# Tuning a nanobody against a bacterial PII-like signaling protein

The target is a bacterial PII-like signaling protein.

Target sequence: MRVQGKGKLIKIYISESHKYKSKPLHHVIVERAKKEDMAGITVYRGIEGFGMDHHIHSTHILTLSDDLPLVLEIVDAAEKIDHFLCCLDELMKEGLVMIVDDVNIIKYLK

Starting nanobody, numbered sequentially along the chain: QVQLQESGGGLVQAGGSLRLSCAASGSISDARGVGWYRQAPGKQREFVAISGKEAPTYAGSVKGRFTISRDNAKNTVYLQMNSLEPEDTAVYYCNVVIDVLSYWGQGTQVTVSA

Co-folded model of the target and the binder:
Amino acid sequence: MRVQGKGKLIKIYISESHKYKSKPLHHVIVERAKKEDMAGITVYRGIEGFGMDHHIHSTHILTLSDDLPLVLEIVDAAEKIDHFLCCLDELMKEGLVMIVDDVNIIKYLK
Amino acid sequence: QVQLQESGGGLVQAGGSLRLSCAASGSISDARGVGWYRQAPGKQREFVAISGKEAPTYAGSVKGRFTISRDNAKNTVYLQMNSLEPEDTAVYYCNVVIDVLSYWGQGTQVTVSA
Repeated sequence: MRVQGKGKLIKIYISESHKYKSKPLHHVIVERAKKEDMAGITVYRGIEGFGMDHHIHSTHILTLSDDLPLVLEIVDAAEKIDHFLCCLDELMKEGLVMIVDDVNIIKYLK
Repeated sequence: QVQLQESGGGLVQAGGSLRLSCAASGSISDARGVGWYRQAPGKQREFVAISGKEAPTYAGSVKGRFTISRDNAKNTVYLQMNSLEPEDTAVYYCNVVIDVLSYWGQGTQVTVSA
């Protein structure tokens, strides 16, 4: 069985070094999405990129924990996404959030 | 599908209270969010309150004055509005999210006179 609705997609661009109250920011965001009963969240690790600091971050650095880009992705009903954006305002000090409106969502149910 | 019907709106003087109800035609116990929105004439619809599994969240303009609650046994969502101000005048809409589906009521008018 499947259901279809309209919603939003967000992508959250941060780095591995970003923290919230001394915890990795991406973990905090994932836990917050779970607490808010979001439909789901996926974290992707980039192998190379740069952001506002204009420094290229890459897995090619031999000796240190790389400050690699992370992208967190959420697809959900628009009202859930809009609420979660308010939650992100409490957590994010820097980074980029891309919002895509009018996303068609198909969810398959057992 | 789930149908929502708001009630409890009306005319009230500033400083007064109203309790809005939203009756659902089906179970809302599995809802991933229940909420209230409002739309004043000539303005875009705005968020008022949302409740999920965690503590409710309120818009800054209503925090401390409004309380959202629900009764899953009655499939009903409530909005207790205290200390009403003329700027609270709007049509209030109930919203329920089940899975990825968003359900809306037709709204109930709240008018707060000075």

Every structure and binding outcome here comes from computation rather than experiment.

## Round 1: G33E

Does G33E raise predicted binding?

Result: It doesn't; it lowers it. Gly33, in the binder's CDR1 loop, only grazes the target's Lys80. A glutamate might seem a natural partner for that lysine, but the variant has no reliable modelled position on the target, so the cause is uncertain. There may be too little room for the side chain. The starting design remains the reference, the best design so far and the base for the next change.

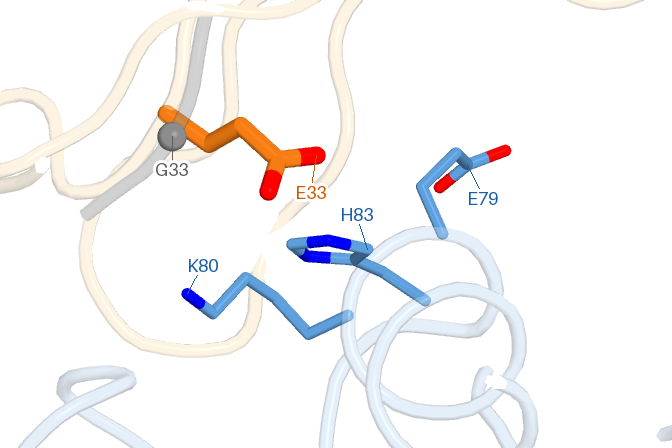
G33E with target Glu79, Lys80 and His83, showing the old side chain in gray, the new one in orange and target residues in blue. The close-ups each come from a single predicted structure, whose polar contacts are dashed; the text goes by what most predictions agree on, which may be fewer bonds.

## Round 2: S102D

Is the S102D variant predicted to be a better binder, a worse one, or equivalent?

Result: A worse binder. Ser102, in the binder's CDR3, hydrogen-bonds to target Glu79. The variant cannot be placed with confidence, but swapping a hydroxyl for a negative charge beside a glutamate is a plausible cost. The reference keeps its serine.

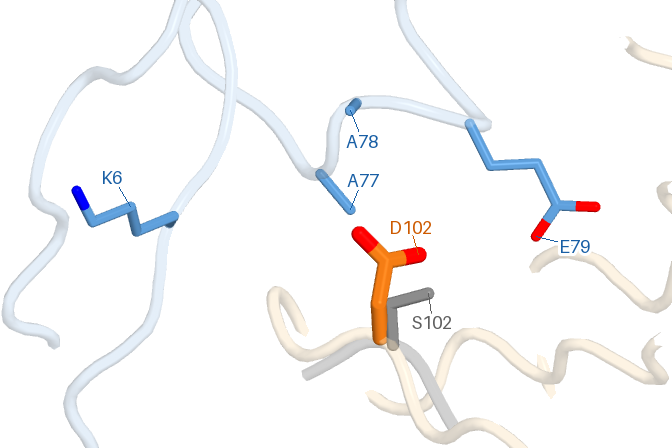
S102D with target Lys6, Ala77, Ala78 and Glu79.

## Round 3: R32L+S102E

Is the nanobody expected to bind better with R32L+S102E?

Result: No, far worse. Binder Arg32, in CDR1, forms a salt bridge with target Asp76, hydrogen-bonds to the backbone of Asp37, and rests against Asp37 and Ala39. Its own backbone bonds to target Lys80, although their positive charges sit close together. Leucine cannot supply the polar side-chain contacts, while Glu102 puts an acid where serine bonded to target Glu79. No dependable complex emerges, and either change could be responsible. Both are dropped.

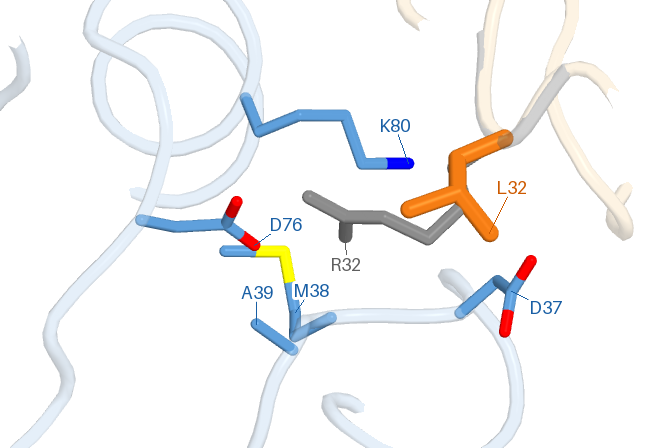
R32L laid onto the reference's pose, with target Asp37, Ala39, Asp76 and Lys80.

## Round 4: D99F+L101F

Is predicted binding gained or reduced with D99F+L101F?

Result: Reduced. In the binder's CDR3, Asp99 makes a salt bridge with target Lys107, and Leu101 brushes target Gln4 and Gly5. The phenylalanines remove that charge pair and add bulk. With the variant's placement uncertain, neither effect can be singled out, and the reference stands.

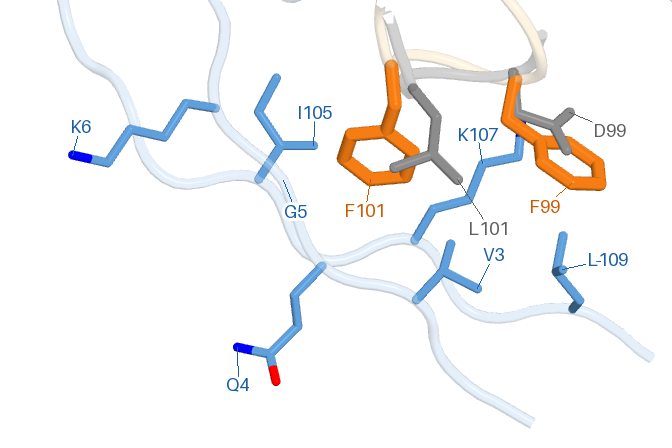
D99F+L101F with target residues including Gln4, Gly5, Ile105 and Lys107.

## Round 5: G33E+S102D

Does combining G33E+S102D raise computed binding?

Result: It doesn't; it lowers it sharply. Each change is unfavorable alone, and together they leave no trustworthy bound structure. Both add negative charge around target Glu79 and Lys80, where the reference uses small, neutral residues, so their costs may accumulate.

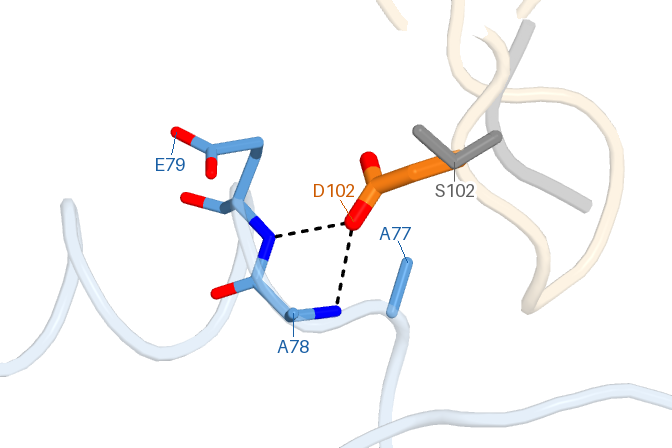
The S102D change of the pair, with target Ala77, Ala78 and Glu79.

## Round 6: S102F

Does S102F make a better, worse or equivalent predicted binder?

Result: A far worse one. Phenylalanine cannot reproduce serine's side-chain hydrogen bond to target Glu79, and the model finds no convincing fit. Since an uncharged replacement also does poorly, charge is unlikely to be the whole story here. Size or the hydroxyl probably matters too.

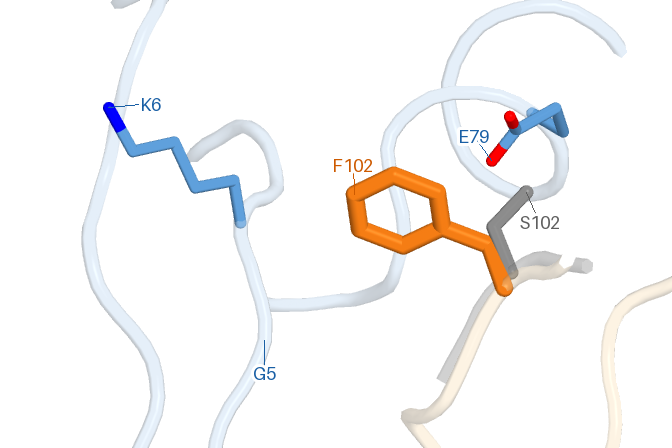
S102F with target Gly5, Lys6 and Glu79.

## Round 7: R32Y

Is the nanobody predicted to bind better with R32Y?

Result: No, far worse. Tyrosine is large and can donate a hydrogen bond, but it lacks the positive charge that pairs binder Arg32 with target Asp76. Its own contacts cannot be read reliably. The likely lesson is that this acidic patch needs more than a large polar residue, and Arg32 stays.

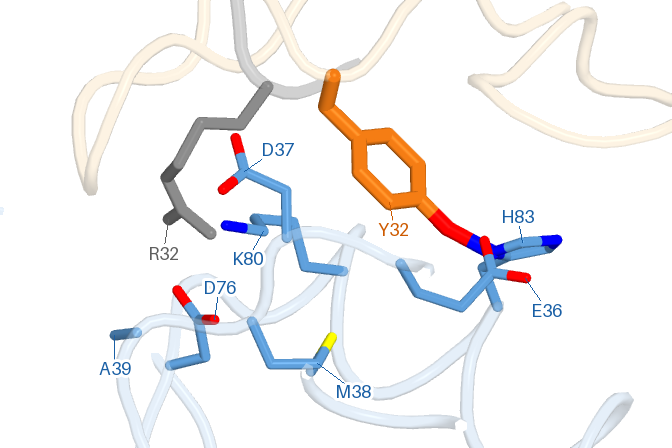
R32Y with target residues including Asp37, Ala39, Asp76 and Lys80.

## Round 8: N95D

Is modelled binding gained or reduced with N95D?

Result: Reduced. Asn95, in the binder's CDR3, lies against target Glu79. Aspartate has almost the same shape but carries a negative charge, which points to repulsion, although there is no firm structure of the variant to check. The starting design is still the reference.

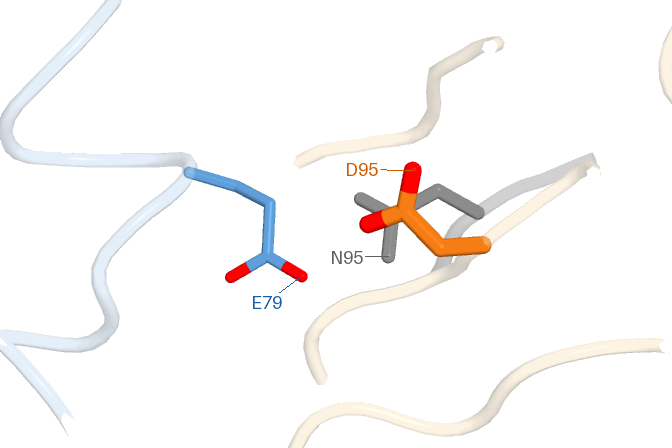
N95D with target Glu79.

## Round 9: E54A

Does E54A raise predicted binding?

Result: It does. Glu54, in the binder's CDR2, leans on target Lys35 without forming a salt bridge, and alanine keeps that contact. The contacts alone therefore don't explain the gain. One possibility is that shedding a negative charge helps near the target's acidic Glu36 and Asp37. E54A is carried forward in the new reference.

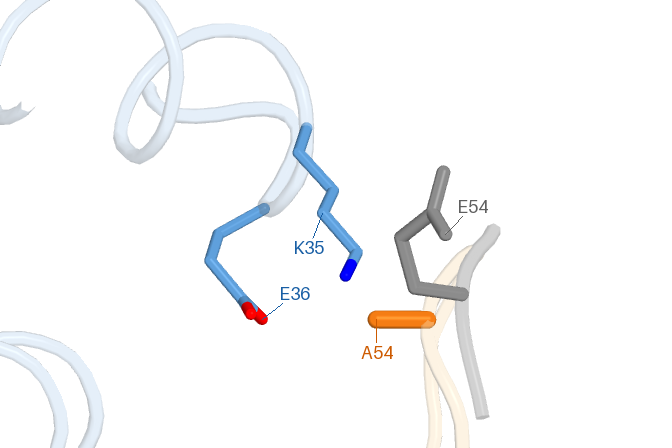
E54A with target Lys35 and Glu36.

## Round 10: S102D

With Ala54 in place, is the S102D variant predicted to be better, worse or equivalent?

Result: Far worse. Binder Ser102 still hydrogen-bonds to target Glu79 in this reference, and the aspartate version again has no well-defined placement. The improvement in CDR2 does not appear to offset the loss in CDR3.

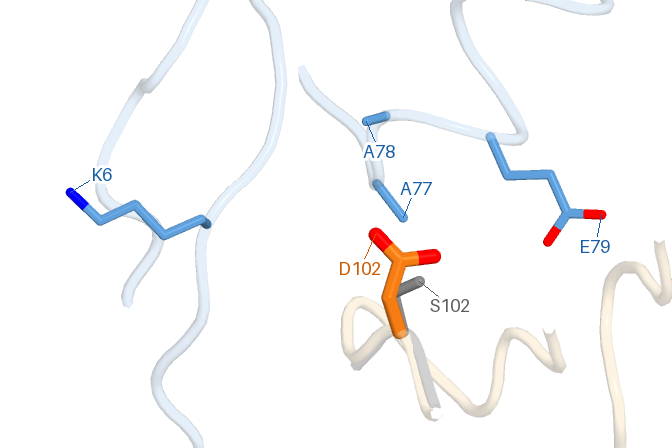
S102D in the E54A design, with target Lys6, Ala77, Ala78 and Glu79.

## Round 11: R32L

Is the nanobody expected to bind better with R32L alone?

Result: No, far worse. This separates the leucine from its round 3 partner and shows that it is damaging by itself. The bound arrangement is unresolved, but a short hydrocarbon side chain can replace neither arginine's salt bridge to target Asp76 nor its hydrogen bond to the Asp37 backbone. That loss probably explains the drop.

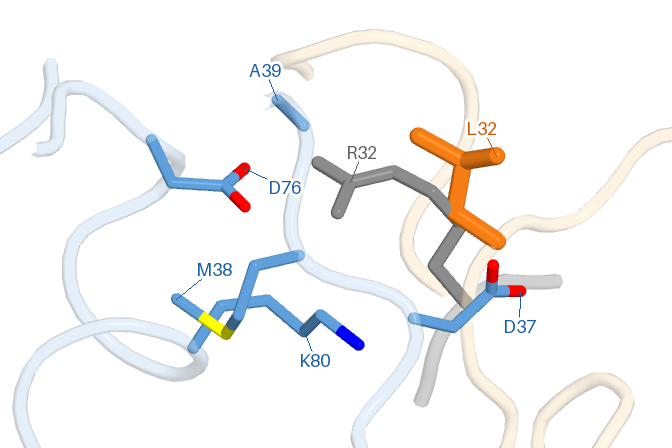
R32L with target Asp37, Met38, Ala39, Asp76 and Lys80.

## Round 12: L101V

Is computed binding gained or reduced with L101V?

Result: Neither; it is essentially unchanged. In this reference, binder Leu101 sits against target Val3. The shorter valine only skims Val3 and Gln4, and binder Asp99 loses its packing against target Lys107. These contacts seem to contribute little. The reference keeps Leu101.

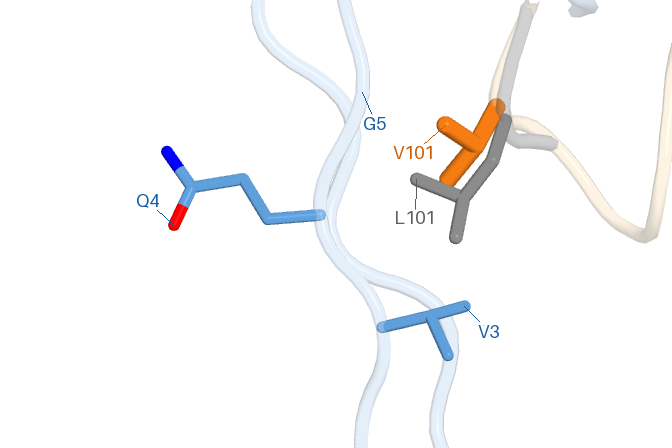
L101V with target Val3, Gln4 and Gly5.

## Round 13: T57S+V100I

Does T57S+V100I raise modelled binding?

Result: It does. In the binder's CDR3, Val100 nestles against Ile105 and Lys107 on a target strand. Isoleucine keeps those contacts and also reaches target Val3. In CDR2, trimming Thr57 to serine reduces its contact with target His83 to a light touch. Fuller hydrophobic packing by Ile100 is an appealing explanation, but neither change is tested alone. Both join E54A in the reference.

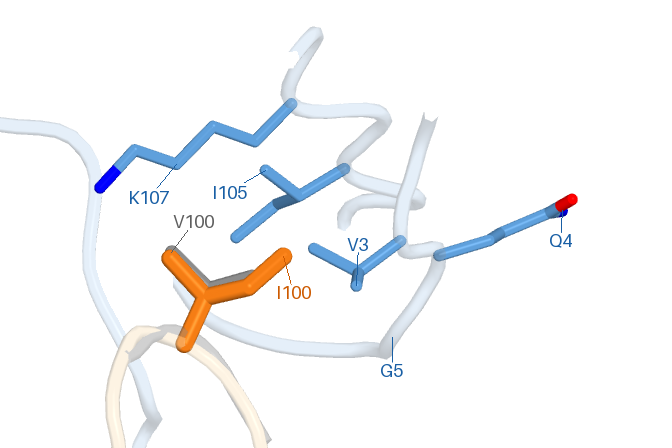
V100I with target residues including Val3, Ile105 and Lys107.

## Round 14: S102D

On this updated reference, does S102D give a better, worse or equivalent predicted binder?

Result: A far worse binder. The change again removes the hydroxyl that bonds to target Glu79, and the model cannot settle on a complex. Having Ile100 nearby in the same binder loop does not make the aspartate acceptable.

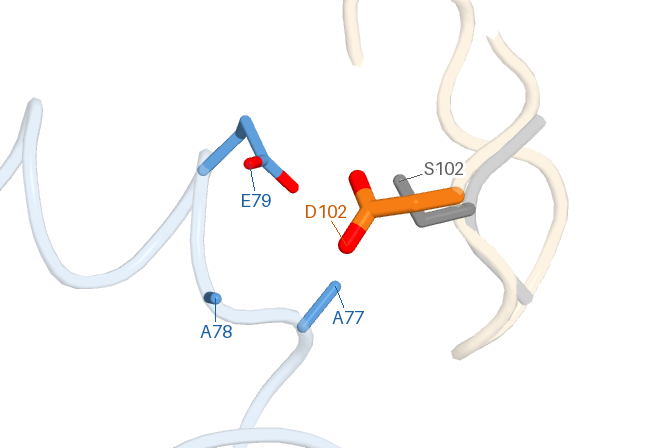
S102D in the design carrying Ile100, with target Ala77, Ala78 and Glu79.

## Round 15: R32H+S102Y

Is the nanobody predicted to bind better with R32H+S102Y?

Result: No, far worse. Histidine is shorter than arginine and mostly neutral, making it a doubtful partner for target Asp76. Tyrosine retains a hydroxyl but holds it much farther out than the serine that bonds to target Glu79. The variant's geometry is uncertain and the effects cannot be separated. Neither change is kept.

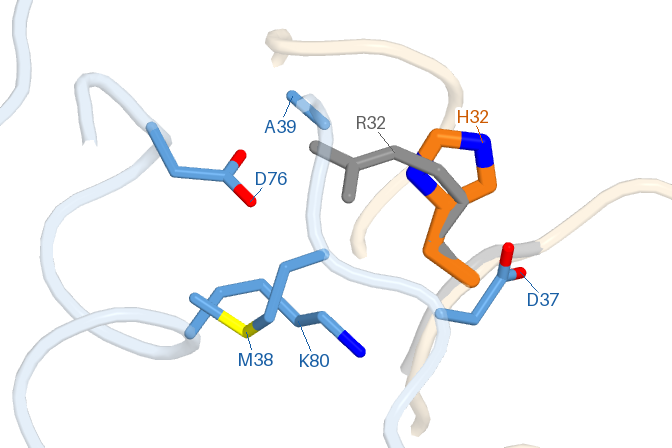
R32H laid onto the reference's pose, with target Asp37, Ala39, Asp76 and Lys80.

## Round 16: P56I

Is predicted binding gained or reduced with P56I?

Result: Gained. Pro56, in the binder's CDR2, has no consistent contact with the target, and isoleucine only just reaches target His83. The larger differences lie elsewhere. Along a target helix, binder Tyr37 gains a hydrogen bond to Asp82, binder Phe47 meets Cys86, and binder Ile50 meets Glu79.

In exchange, binder Lys53 loses its salt bridge to target Asp37, and binder Arg32 and Val97 lose their packing against target Ala39 and Ala77, respectively. Replacing the rigid proline may let the nanobody settle differently against the helix. P56I joins the reference.

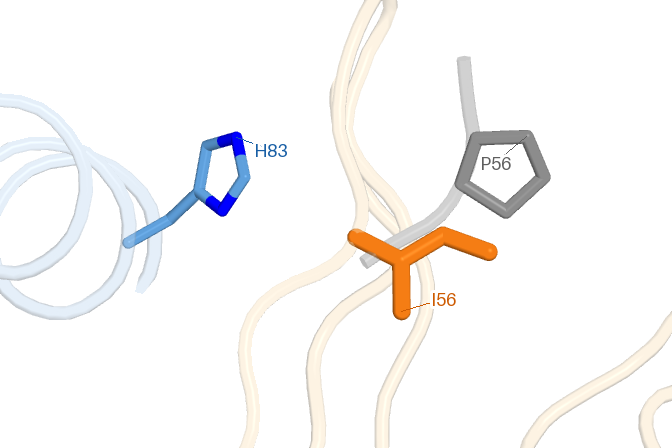
P56I with target His83.

## Round 17: S102D

Does S102D raise computed binding once Ile56 is present?

Result: It doesn't; it lowers it. This time the variant's contacts can be read. Asp102 hydrogen-bonds to the backbone of target Ala78, but gives up serine's bond to Glu79 and sits close to that residue's negative charge. Binder Trp104 also loses its contact with Glu79.

Elsewhere, binder Arg32 trades packing for a salt bridge with target Asp37, the backbone of binder Val34 bonds to target Glu79, and binder Ile50 reaches target Asp82. These additions apparently fail to cover the cost, so Ser102 stays.

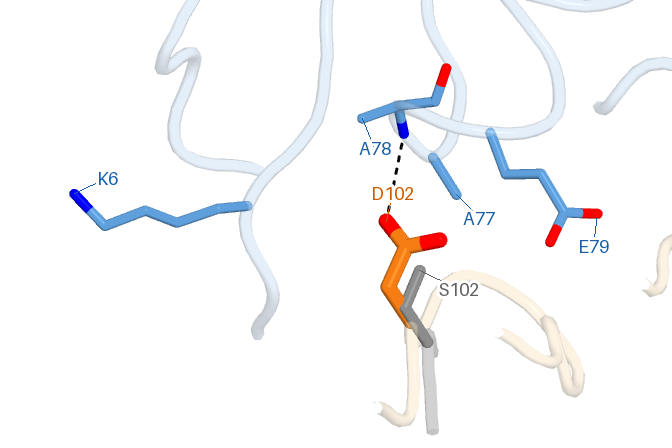
S102D in the design carrying Ile56, with target Lys6, Ala77, Ala78 and Glu79.

## Round 18: G52A+A54P

Is the G52A+A54P variant predicted to be better, worse or equivalent?

Result: Far worse. Binder Gly52 lightly touches target Glu36 and His83, while alanine presses against His83. Pro54 keeps Ala54's contact with target Lys35 but loses its backbone hydrogen bond to Glu36. Between them, binder Lys53 loses its own backbone bond to Glu36 and its packing against Glu36 and Asp37.

Proline has no backbone NH to donate, and a methyl group at position 52 could displace the loop, so either change might be responsible. Both are dropped.

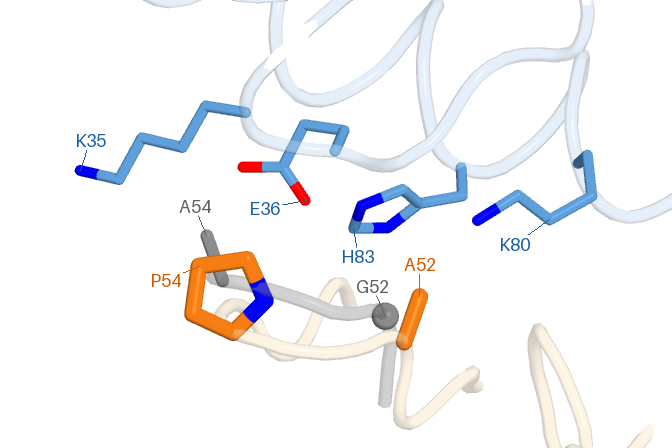
G52A+A54P with target Lys35, Glu36, Lys80 and His83.

## Round 19: A55S+S102D

Is the nanobody expected to bind better with A55S+S102D?

Result: No, about the same. Binder Ala55 bonds to target Glu36 through its backbone, whereas Ser55 hydrogen-bonds to Glu36, His83 and the target's own Arg32. Binder Asp102 replaces serine's bond to Glu79 with bonds to the backbone of target Ala78 and Glu79, and lies against Ala77 and Ala78.

As in round 17, binder Arg32 swaps packing for a salt bridge with target Asp37, while target Glu79 gains a bond to binder Val34 and loses contact with binder Trp104. Binder Arg32 also regains target Ala39. Ser55 may be offsetting a cost from Asp102, but it is never tested alone. The reference is unchanged.

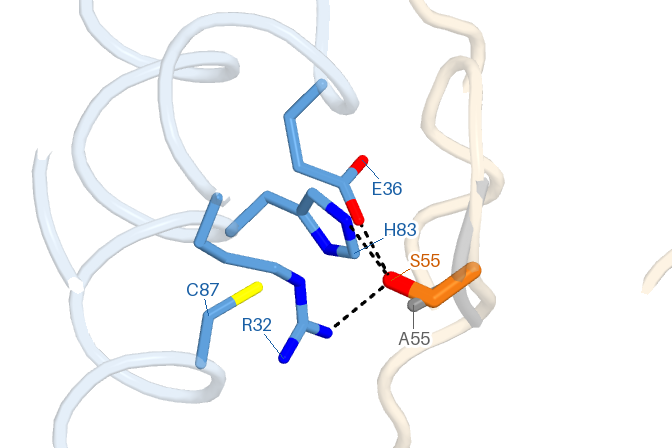
A55S with target Arg32, Glu36, His83 and Cys87.

## The final design: E54A+P56I+T57S+V100I

The best design is the reference set in round 16. It is predicted to bind far better than the starting nanobody, and its interface is modelled with confidence.

Final sequence: QVQLQESGGGLVQAGGSLRLSCAASGSISDARGVGWYRQAPGKQREFVAISGKAAISYAGSVKGRFTISRDNAKNTVYLQMNSLEPEDTAVYYCNVVIDILSYWGQGTQVTVSA

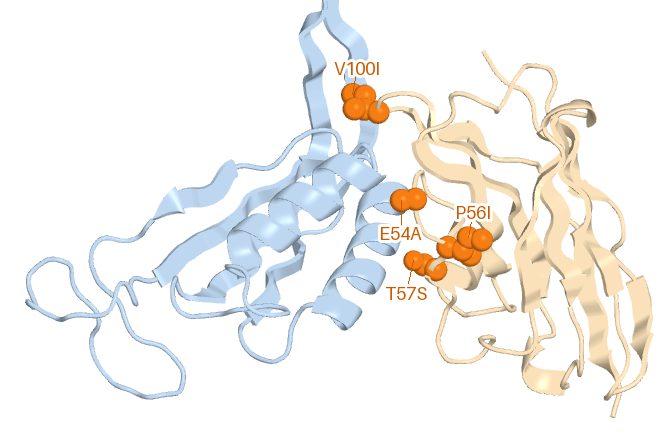
The whole final complex, with the target in pale blue, the binder in pale orange and the side chains of E54A+P56I+T57S+V100I as orange spheres.

## What this target wants from a binder

The predictions favor arginine at binder position 32, where its long, positive side chain reaches target Asp76 and the Asp37 backbone. Around target Glu79 they favor neutral partners: a small hydrogen-bonding serine at 102, supported by binder Tyr37, Ile50, Asn95 and Trp104.

On the target's strands, the favored design pairs binder Asp99 with Lys107 and sets hydrophobic Ile100 against Val3, Ile105 and Lys107. Binder position 101 accepts leucine or valine.

In CDR2, the predictions favor alanine over glutamate at 54 and isoleucine over proline at 56, with the backbone of residues 53 to 55 bonding to target Glu36. In that arrangement, binder Ser57 hydrogen-bonds to target His83, and framework residues Tyr37 and Phe47 engage target Asp82 and Cys86.

The predictions argue against leucine or tyrosine at binder position 32, an added acid at 33, 95 or 102, and an aromatic ring at 102. Even with a partner change, Asp102 at best breaks even. D99F+L101F and G52A+A54P are disfavored as pairs, which suggests preserving both the salt bridge to target Lys107 and the backbone hydrogen bonds to target Glu36.